The target was a DUF7352 domain-containing protein from Bacillus.

Target sequence: MNCVWKYKLDHMVQKVELPVGAKILSAVIQDGHVVVYAFVNSDEEKKETVEFVTQSTGESSVERLNEYTFLDTVMAANGLVFHILYK

Starting antibody Fv, numbered sequentially along each chain: VH: EVQLQESGPGLVQPSQSLSITCTVSGFSLTSYNVHWVRQSPGKGLEWLGVIYKSGSLRYNAAFISRLSISKDNSKSQVFFKMNSLQTNDTAIYFCVRDHPDYLAFDYWGQGTLVTVSA VL: DVLMTQTPLSLPVSLGDQASISCRSSQTLEILDGVKILEWYLQKPGQSPKLLIYKVSNRASGVPDRFSGSGSGTDFTLKISRVEAADLGVYYCFQSLIAPATFGGGTKLEIK

Computed backbone of the complex, before any changes:
């Protein structure tokens, strides 16, 4: 069935296995983690790898950041900012 | 010299609104976030909300229905308004600077006591 | 909300003693490759709180090196290696990572 799943990011550069056809929606800081939400088909058994990159403003965690799709910007209560991208 | 100074009414009657002005000096409100914190015997220290350097806001969900924060960058002032006060809102109210590198509260105002009583 | 639990609530010491204060959070305060956000403040009677430690273990400007912070995950500690009269007051841990930002209940450091 079609539903929204939550994926935790623990690293600045992280590969995540999602069901094929997943649609990445948004990111937030939740429960002490950067969390990504995606629409998925829970019956889909095939997986695809999505690489998430999390950046501080003015820094780059990867060599070719321009090849990534911007997803979202998240902010801690103290104003710490991260930008999340994927490919 | 970095300073924050709160100016509030002292005494407020129940069901009325509280307005506090925080006047800052020694730094720009376009470069630093400002938070509001209160201290009471019953609840200790409570974080109320923040106005970010960008002008974006975040409120503690427990207060969001009655709290409003704004600022005037050119006057170096941050404004705090809270509606529908009750006696348990009696507290010392602080405005606090958030250091962009420490990500911590490096300068606090001296605080202003607000007493809510009939 | 992240609950911050401090122990002990009161810590009687003699001057020159070592003091240790514990803070436990109900959720991890580490994010992305070990970024840690936890602070310690000292409030002396009649004064506003003052920043001692930021990011778990970094001393704020002007804080003596007898203060040290440590910890990870949900468990954090402030140590004072040789307590001086100027160190007496109430110590608060604080997390500003997860909204609403939350304080511990405080630990009063006082003379025996």
């Amino acid at each position: 069935m079609n539903c929204v799943w939550k994926y935790k990011l623990d690293h600045m550069v992280q590969k995540v296995e999602l069901p094929v056809g997943a649609k990445i929606l948004s990111a937030v800081i939740q429960d002490g983690h950067v969390v990504v939400y995606a629409f998925v088909n829970s019956d889909e058994e095939k997986k695809e790898t999505v690489e998430f990159v999390t950046q501080s403003t003015g820094e780059s965690s990867v060599e070719r950041l321009n090849e990534y799709t911007f997803l979202d910007t998240v902010m801690a209560a103290n104003g710490l900012v991260f930008h999340i991208l994927y490919k | 010299e970095v300073q924050l100074q709160e100016s509030g009414p002292g005494l407020v009657q129940p069901s009325q609104s509280l307005s506090i002005t925080c006047t800052v000096s020694g730094f720009s409100l376009t470069s630093y976030n400002v938070h509001w914190v209160r201290q009471s015997p019953g609840k200790g220290l409570e974080w109320l909300g923040v106005i970010y350097k960008s002008g974006s806001l975040r409120y503690n969900a427990a207060f969001i229905s009655r709290l409003s924060i704004s600022k005037d960058n050119s006057k170096s002032q941050v404004f705090f308004k809270m509606n529908s006060l009750q006696t348990n809102d009696t507290a010392i109210y602080f405005c606090v600077r958030d250091h962009p590198d420490y990500l911590a509260f490096d300068y606090w105002g001296q605080g202003t006591l607000v007493t809510v009583s009939a | 909300d992240v609950l911050m639990t401090q122990t002990p609530l009161s810590l009687p010491v003699s001057l020159g003693d070592q003091a240790s204060i514990s803070c436990r959070s109900s959720q991890t305060l580490e994010i992305l490759d070990g970024v840690k956000i936890l602070e310690w403040y000292l409030q002396k009677p009649g004064q506003s709180p003052k920043l001692l430690i930021y990011k778990v273990s970094n001393r704020a400007s002007g804080v003596p090196d007898r203060f040290s912070g440590s910890g990870s995950g949900t468990d954090f500690t402030l140590k004072i290696s040789r307590v001086e009269a100027a160190d007496l007051g109430v110590y608060y841990c604080f997390q500003s990572l997860i909204a609403p930002a939350t304080f511990g209940g405080g630990t009063k450091l006082e003379i025996k």

All structures and binding effects here are computed estimates, which experiments would have to confirm.

## Candidate 1

With heavy L103->N and light I98->V, the predicted effect on binding was favorable, and both edits were kept. The starting design had no reliable pose, so there were no old contacts to compare. In CDR-H3, heavy N103 lay against target N78 and L80, with its backbone hydrogen-bonded to N78. In CDR-L3, light V98 only grazed target D31, G32 and A77. Neither edit was isolated, so the credit was shared.

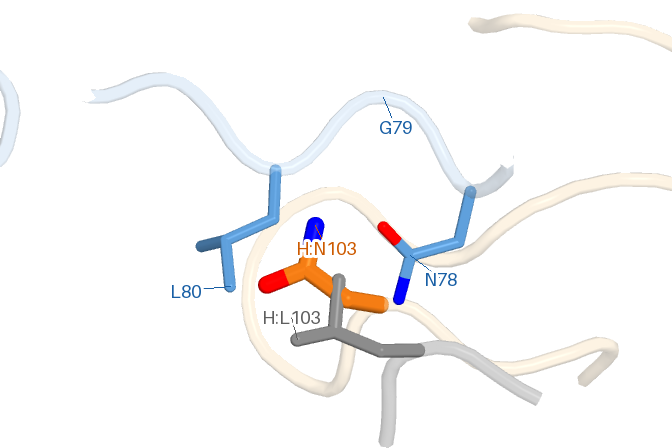
Heavy L103->N near target N78, G79 and L80, with the old side chain gray, the new one orange and the target blue. Dashes in these pictures mark polar contacts in a single prediction; only those that persist from model to model count as bonds in the text.

## Candidate 2

Heavy D98->N with light E30->R, I31->L and D33->N was predicted to strongly disfavor complex formation. No dependable pose emerged. Previously, light I31 had rested on target I29, H33, V34 and F82, while light D33 hydrogen-bonded to the target's D10 to M12 loop. The other two positions had made only glancing contact. Removing three negative charges may have mattered, but no single cause could be picked out.

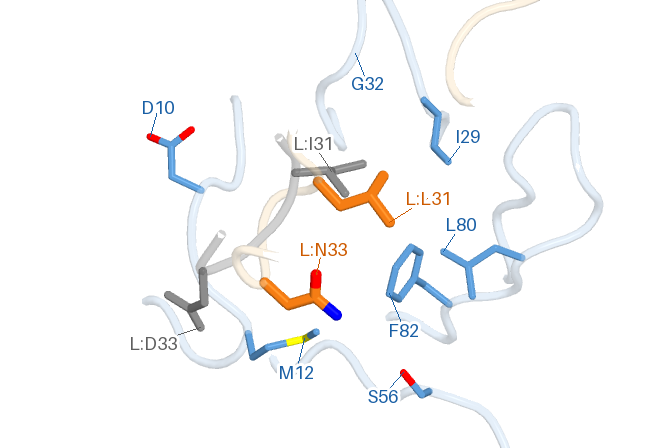
Light D33->N and I31->L, overlaid on the earlier pose, near target D10, M12, I29 and F82.

## Candidate 3

Heavy Y52->N and N103->Y with light D33->L and A99->L gave a much worse predicted binder, with no trustworthy pose. In CDR-H2, heavy Y52 had contacted target M75 and G79 and hydrogen-bonded to the A77 backbone, a reach asparagine would struggle to match. Leucine at light 33 also could not supply aspartate's side-chain hydrogen bonds. Either could have contributed, as could the added bulk at the other two sites.

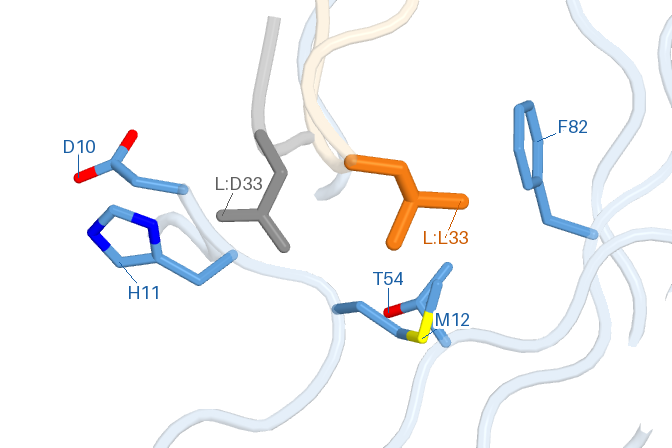
Light D33->L near target D10, H11 and M12.

## Candidate 4

For light L32->P, S96->A, L97->I and V98->I, the computed binding outlook was strongly negative, and the pose became uncertain. Light L32 had covered target L9, H11, M12, V34, T54 and F82. Proline has less reach and restricts the backbone, so it may have distorted CDR-L1. The other edits disturbed CDR-L3, where light S96 and L97 had formed backbone hydrogen bonds with target A77.

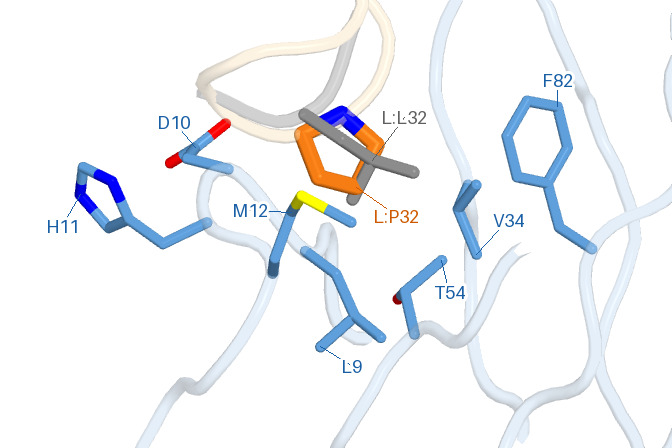
Light L32->P near target L9, H11, M12, V34 and F82.

## Candidate 5

After light S96->G, predicted affinity stood above that of the best design so far, and the edit was carried forward. Glycine gave up serine's side-chain hydrogen bond and packing with target N78 but kept the backbone bonds to A77 and N78. Heavy H35 now touched target N78, and heavy R58 touched A77. Heavy N103 traded a bond from its own backbone for one to the target N78 backbone. Removing the side chain plausibly let this target loop settle better between the chains.

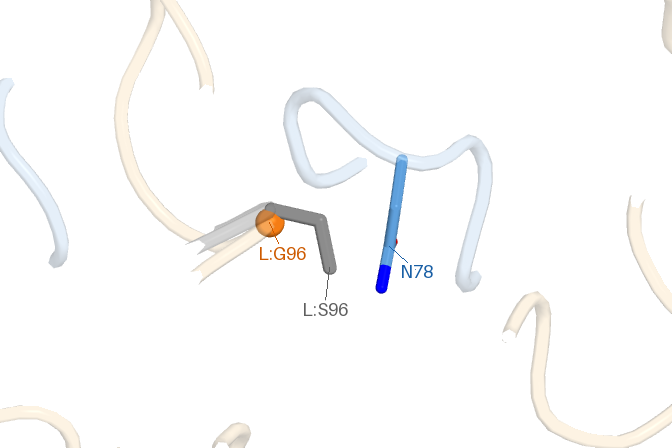
Light S96->G beside target N78.

## Candidate 6

Light I31->L put predicted affinity far below that of the best design so far. Isoleucine had packed against target I29, H33 and V34, whereas leucine yielded no reliable pose. The two are equal in size and similarly hydrophobic but branch at different carbons, which suggested a problem of shape in this version of CDR-L1.

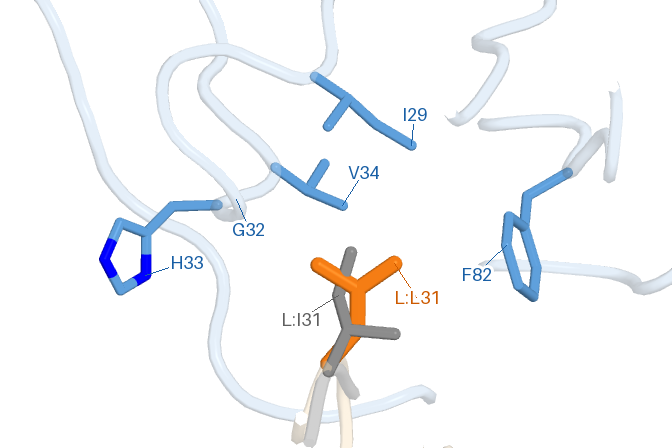
Light I31->L near target I29, H33, V34 and F82.

## Candidate 7

With heavy H35->S and light I31->H, the predicted effect on binding was very unfavorable, and no convincing pose remained. Serine shortened a CDR-H1 side chain that had touched target N78. Histidine put a polar ring where light I31 had met the nonpolar target I29 and V34. Either change could have been responsible.

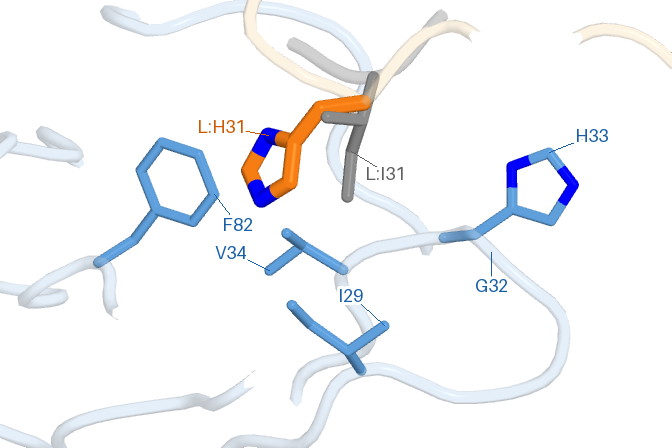
Light I31->H, overlaid on the earlier pose, near target I29, H33, V34 and F82.

## Candidate 8

Light I31->L, L32->I, D33->E and A99->V were together predicted to favor complex formation, and all four joined the best design so far. Light L31 kept isoleucine's contacts and added target F82. Light I32 released target V34 and F82, picked up D10, and stayed on L9, H11, M12 and T54. Light E33 retained the hydrogen bonds to the target D10 backbone and H11 but lost M12.

Light V99 sat against target A77, which alanine had only brushed. Elsewhere, light V35 reached target F82, and heavy R58 exchanged its A77 contact for a hydrogen bond to the M75 backbone. Since light I31->L had fared badly alone, its value evidently depended on the accompanying edits. Light positions 31 and 32 may have needed complementary shapes.

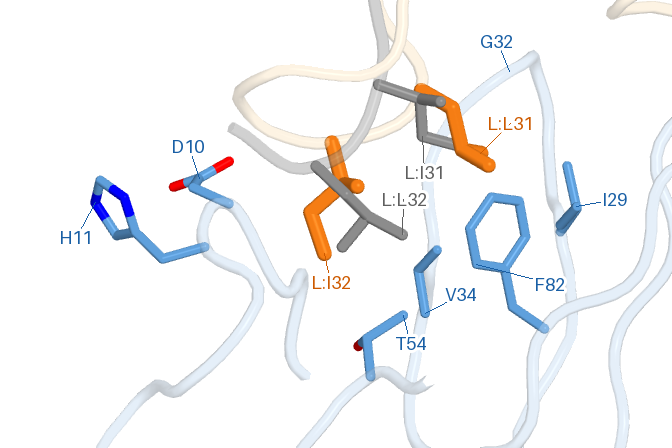
Light L32->I and I31->L near target D10, H11, I29, V34 and F82.

## Candidate 9

Light E33->W with L97->S made a far worse predicted binder, without a credible pose. Tryptophan replaced the carboxylate that had hydrogen-bonded to target H11 with a bulky ring. Serine removed most of the side chain that had leaned on target G32. Both light-chain contact loops changed, so the cause stayed unresolved.

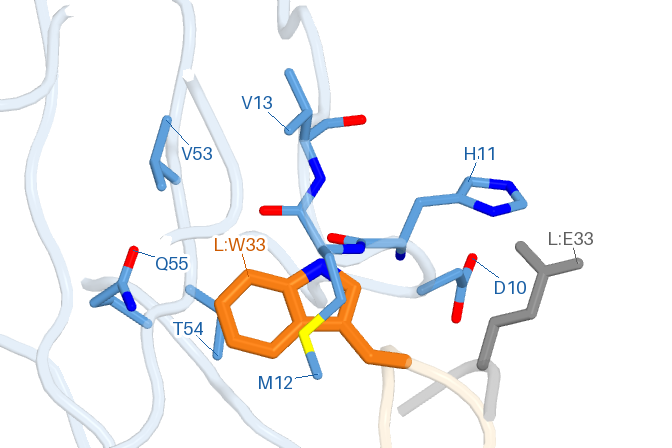
Light E33->W, overlaid on the earlier pose, near target D10, H11, M12 and T54.

## Candidate 10

For heavy N33->D, the computed binding outlook was positive, and the edit was kept. Both versions of this CDR-H1 residue only skimmed target N78 and G79. Heavy N103 regained its backbone hydrogen bond to target N78 but lost contact with G79, and heavy H35 came away from N78. The new charge may have adjusted neighboring polar groups, though the contacts did not clearly explain the gain.

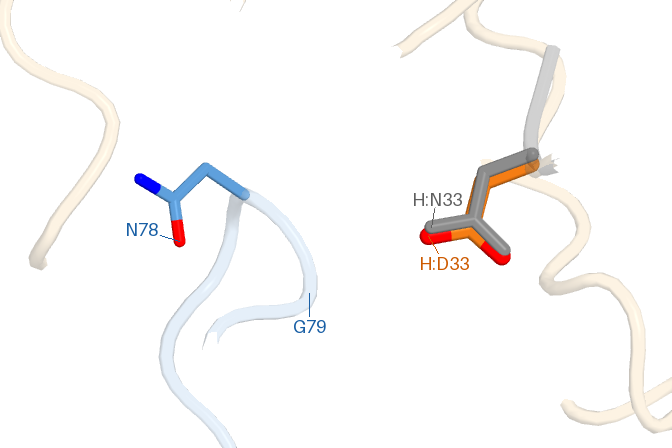
Heavy N33->D near target N78 and G79.

## Candidate 11

After light I32->Q and L97->W, predicted affinity fell far below that of the best design so far. The pose was no longer dependable. Glutamine brought a polar amide to a patch containing target L9 and M12, which isoleucine had covered. Tryptophan may also have been too large for the space beside target G32.

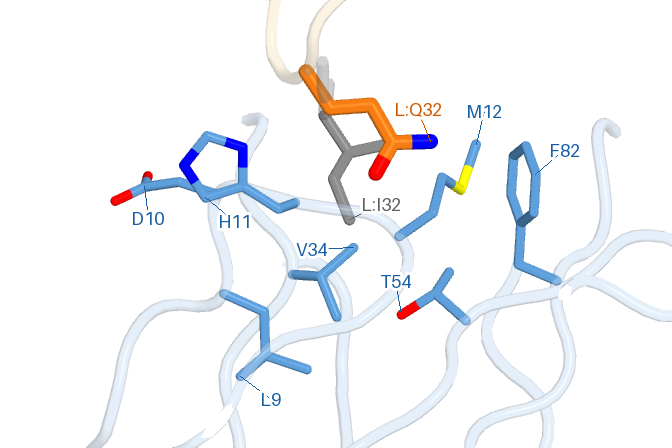
Light I32->Q, overlaid on the earlier pose, near target L9, H11, M12 and T54.

## Candidate 12

Heavy D33->N and N103->L with light I32->L and E33->D left predicted affinity much lower, with no reliable pose. All four restored starting residues. Leucine at heavy 103 could not make asparagine's side-chain hydrogen bond to the target N78 backbone. The edits also recreated the adjacent leucines at light 31 and 32 seen in candidate 6, consistent with that pairing fitting poorly, though not proving it.

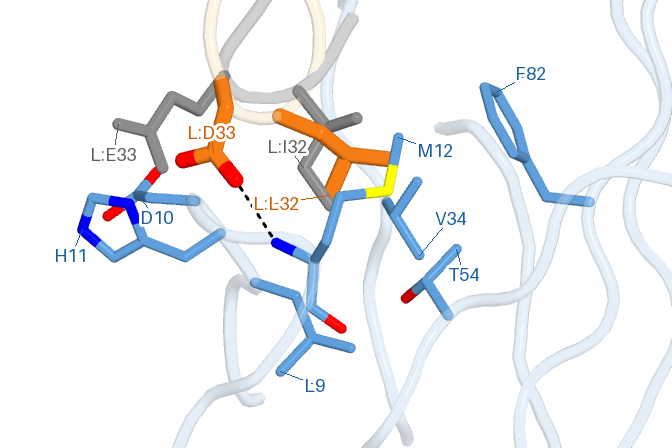
Light I32->L and E33->D near target L9, D10, H11 and M12.

## Candidate 13

With light L97->M, the predicted effect on binding was unfavorable. Methionine preserved both the packing on target G32 and the backbone hydrogen bond with A77, so the contacts did not explain the drop. Its more flexible side chain may have cost more to hold in place.

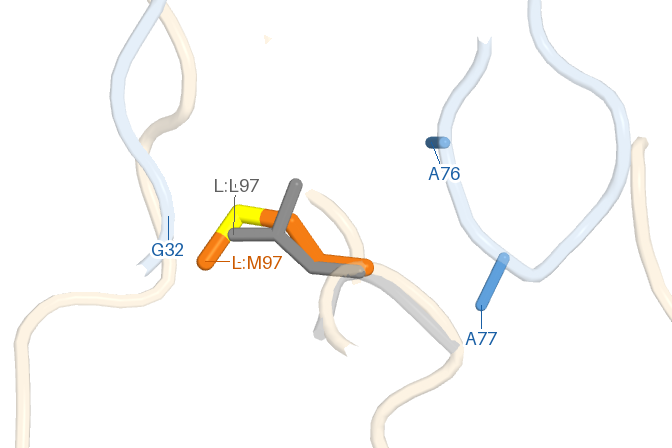
Light L97->M near target G32, A76 and A77.

## Candidate 14

Heavy N103->S with light I32->F, I37->Y and L97->V was predicted to weigh heavily against complex formation. No clear pose survived. Aromatic rings at light 32 and 37 may have crowded sites where isoleucines had met target M12 and L80, respectively. The other edits shortened side chains that had reached target N78 and G32.

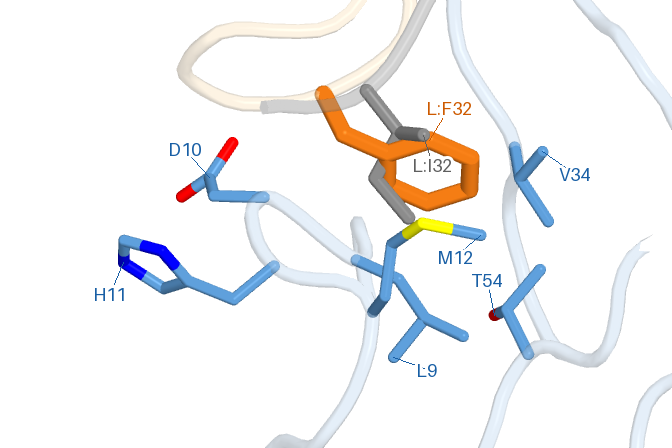
Light I32->F near target L9, H11, M12 and V34.

## Candidate 15

Heavy V50->D produced a much worse predicted binder. Neither residue made steady contact with the target from this CDR-H2 position, but its neighbors shifted. Heavy Y52 and N103 lost their hydrogen bonds to the backbones of target A77 and N78. Heavy R58 moved its bonding from the target M75 backbone to those of A76 and A77. A charge in this formerly nonpolar spot probably upset the surrounding network.

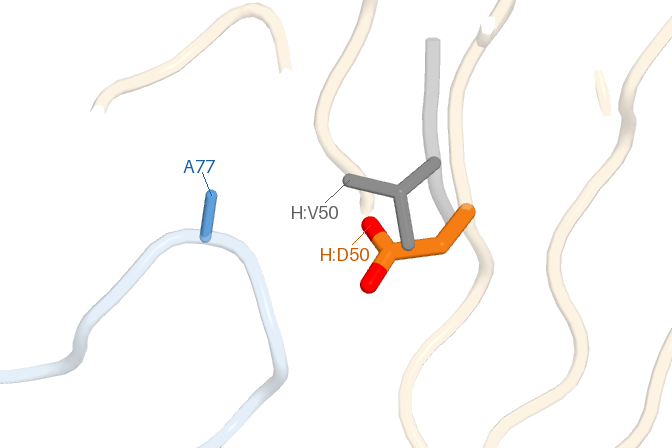
Heavy V50->D near target A77.

## Candidate 16

For light Q27->R, the computed binding outlook was negative. Arginine in CDR-L1 kept glutamine's hydrogen bond to the target D31 backbone, and it added contact with G32 and a hydrogen bond to H33. Those extra contacts did not account for the result. The cost of ordering and desolvating a long, charged side chain may have outweighed them.

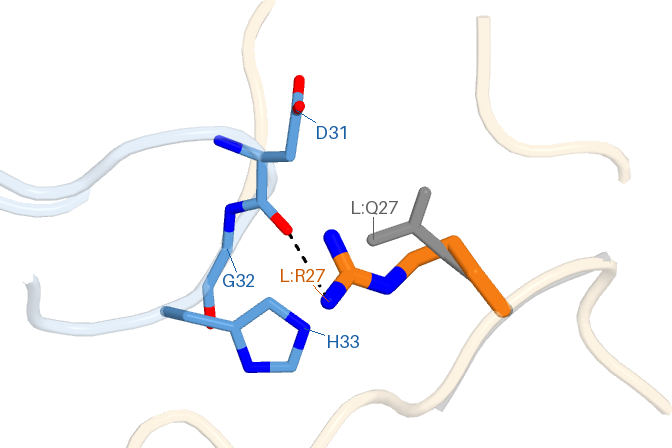
Light Q27->R near target D31, G32 and H33.

## Candidate 17

After light I37->S and L97->T, predicted affinity stood far below that of the best design so far. Light S37 swapped packing on target L80 for a hydrogen bond to N78. Light T97 touched target A76 but lost G32 and the backbone bond with A77. Light Q27 also lost its bond to target D31, and light L31 slid from H33 and V34 toward G32. A few new contacts elsewhere apparently could not compensate.

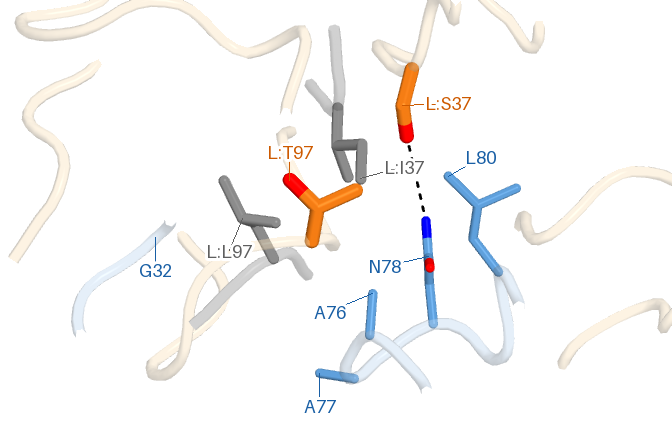
Light L97->T and I37->S near target G32, A76, A77, N78 and L80.

## Candidate 18

Light V35->F lowered predicted affinity relative to the best design so far. Phenylalanine kept valine's contact with target F82 and added M12, but light I37 lost its hold on L80. The larger ring may have nudged CDR-L1 out of its earlier fit.

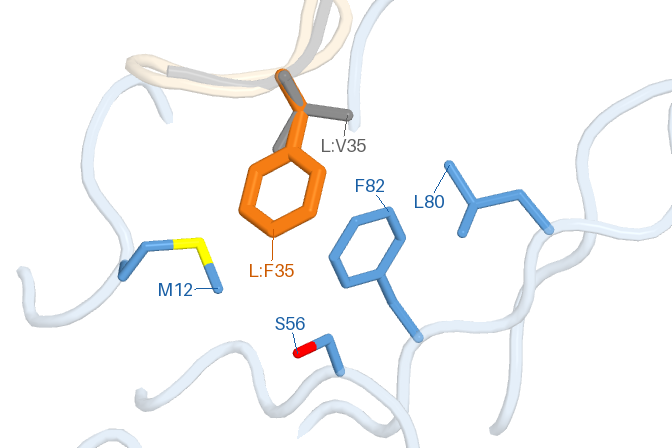
Light V35->F near target M12, L80 and F82.

## The best design and what the target favored

Candidate 10 was the best overall, carrying heavy N33->D and L103->N with light I31->L, L32->I, D33->E, S96->G, I98->V and A99->V. It was predicted to bind far better than the start, with moderate confidence in the interface.

Final sequence: VH: EVQLQESGPGLVQPSQSLSITCTVSGFSLTSYDVHWVRQSPGKGLEWLGVIYKSGSLRYNAAFISRLSISKDNSKSQVFFKMNSLQTNDTAIYFCVRDHPDYNAFDYWGQGTLVTVSA VL: DVLMTQTPLSLPVSLGDQASISCRSSQTLELIEGVKILEWYLQKPGQSPKLLIYKVSNRASGVPDRFSGSGSGTDFTLKISRVEAADLGVYYCFQGLVVPATFGGGTKLEIK

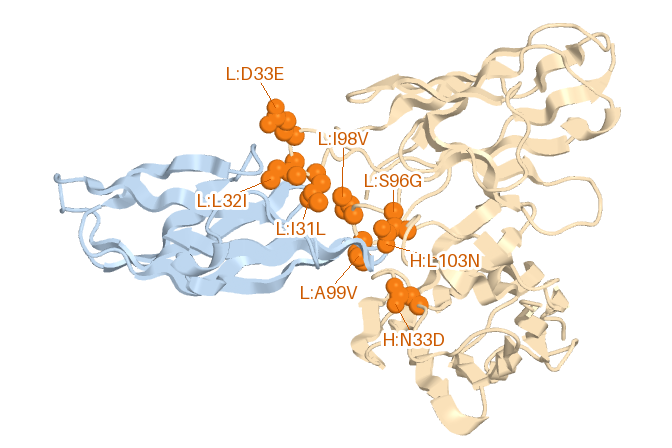
The final complex, with the target pale blue, the binder pale orange and side chains that differ from the start as orange spheres.

The predictions favored aliphatic CDR-L1 side chains against the target's nonpolar surface. Light L31 covered target I29, V34 and F82, light I32 covered L9 and M12, and light V35 and I37 met F82 and L80. Beside them, the better designs had an acidic residue at light 33 bonding to target H11, and glutamine at light 27 bonding to the D31 backbone.

Around target M75 to N78, the predictions favored backbone hydrogen bonding, supplied by heavy Y52, R58 and N103 and light G96 and L97. Glycine at light 96, leucine at light 97 and aspartate at heavy 33 each had support from single-edit comparisons.

The predictions argued against aspartate at heavy 50, extra bulk at light 35, arginine at light 27, and leucine at light 31 without its accompanying edits. Additional contacts alone were a poor guide, especially when they displaced existing packing or backbone hydrogen bonds.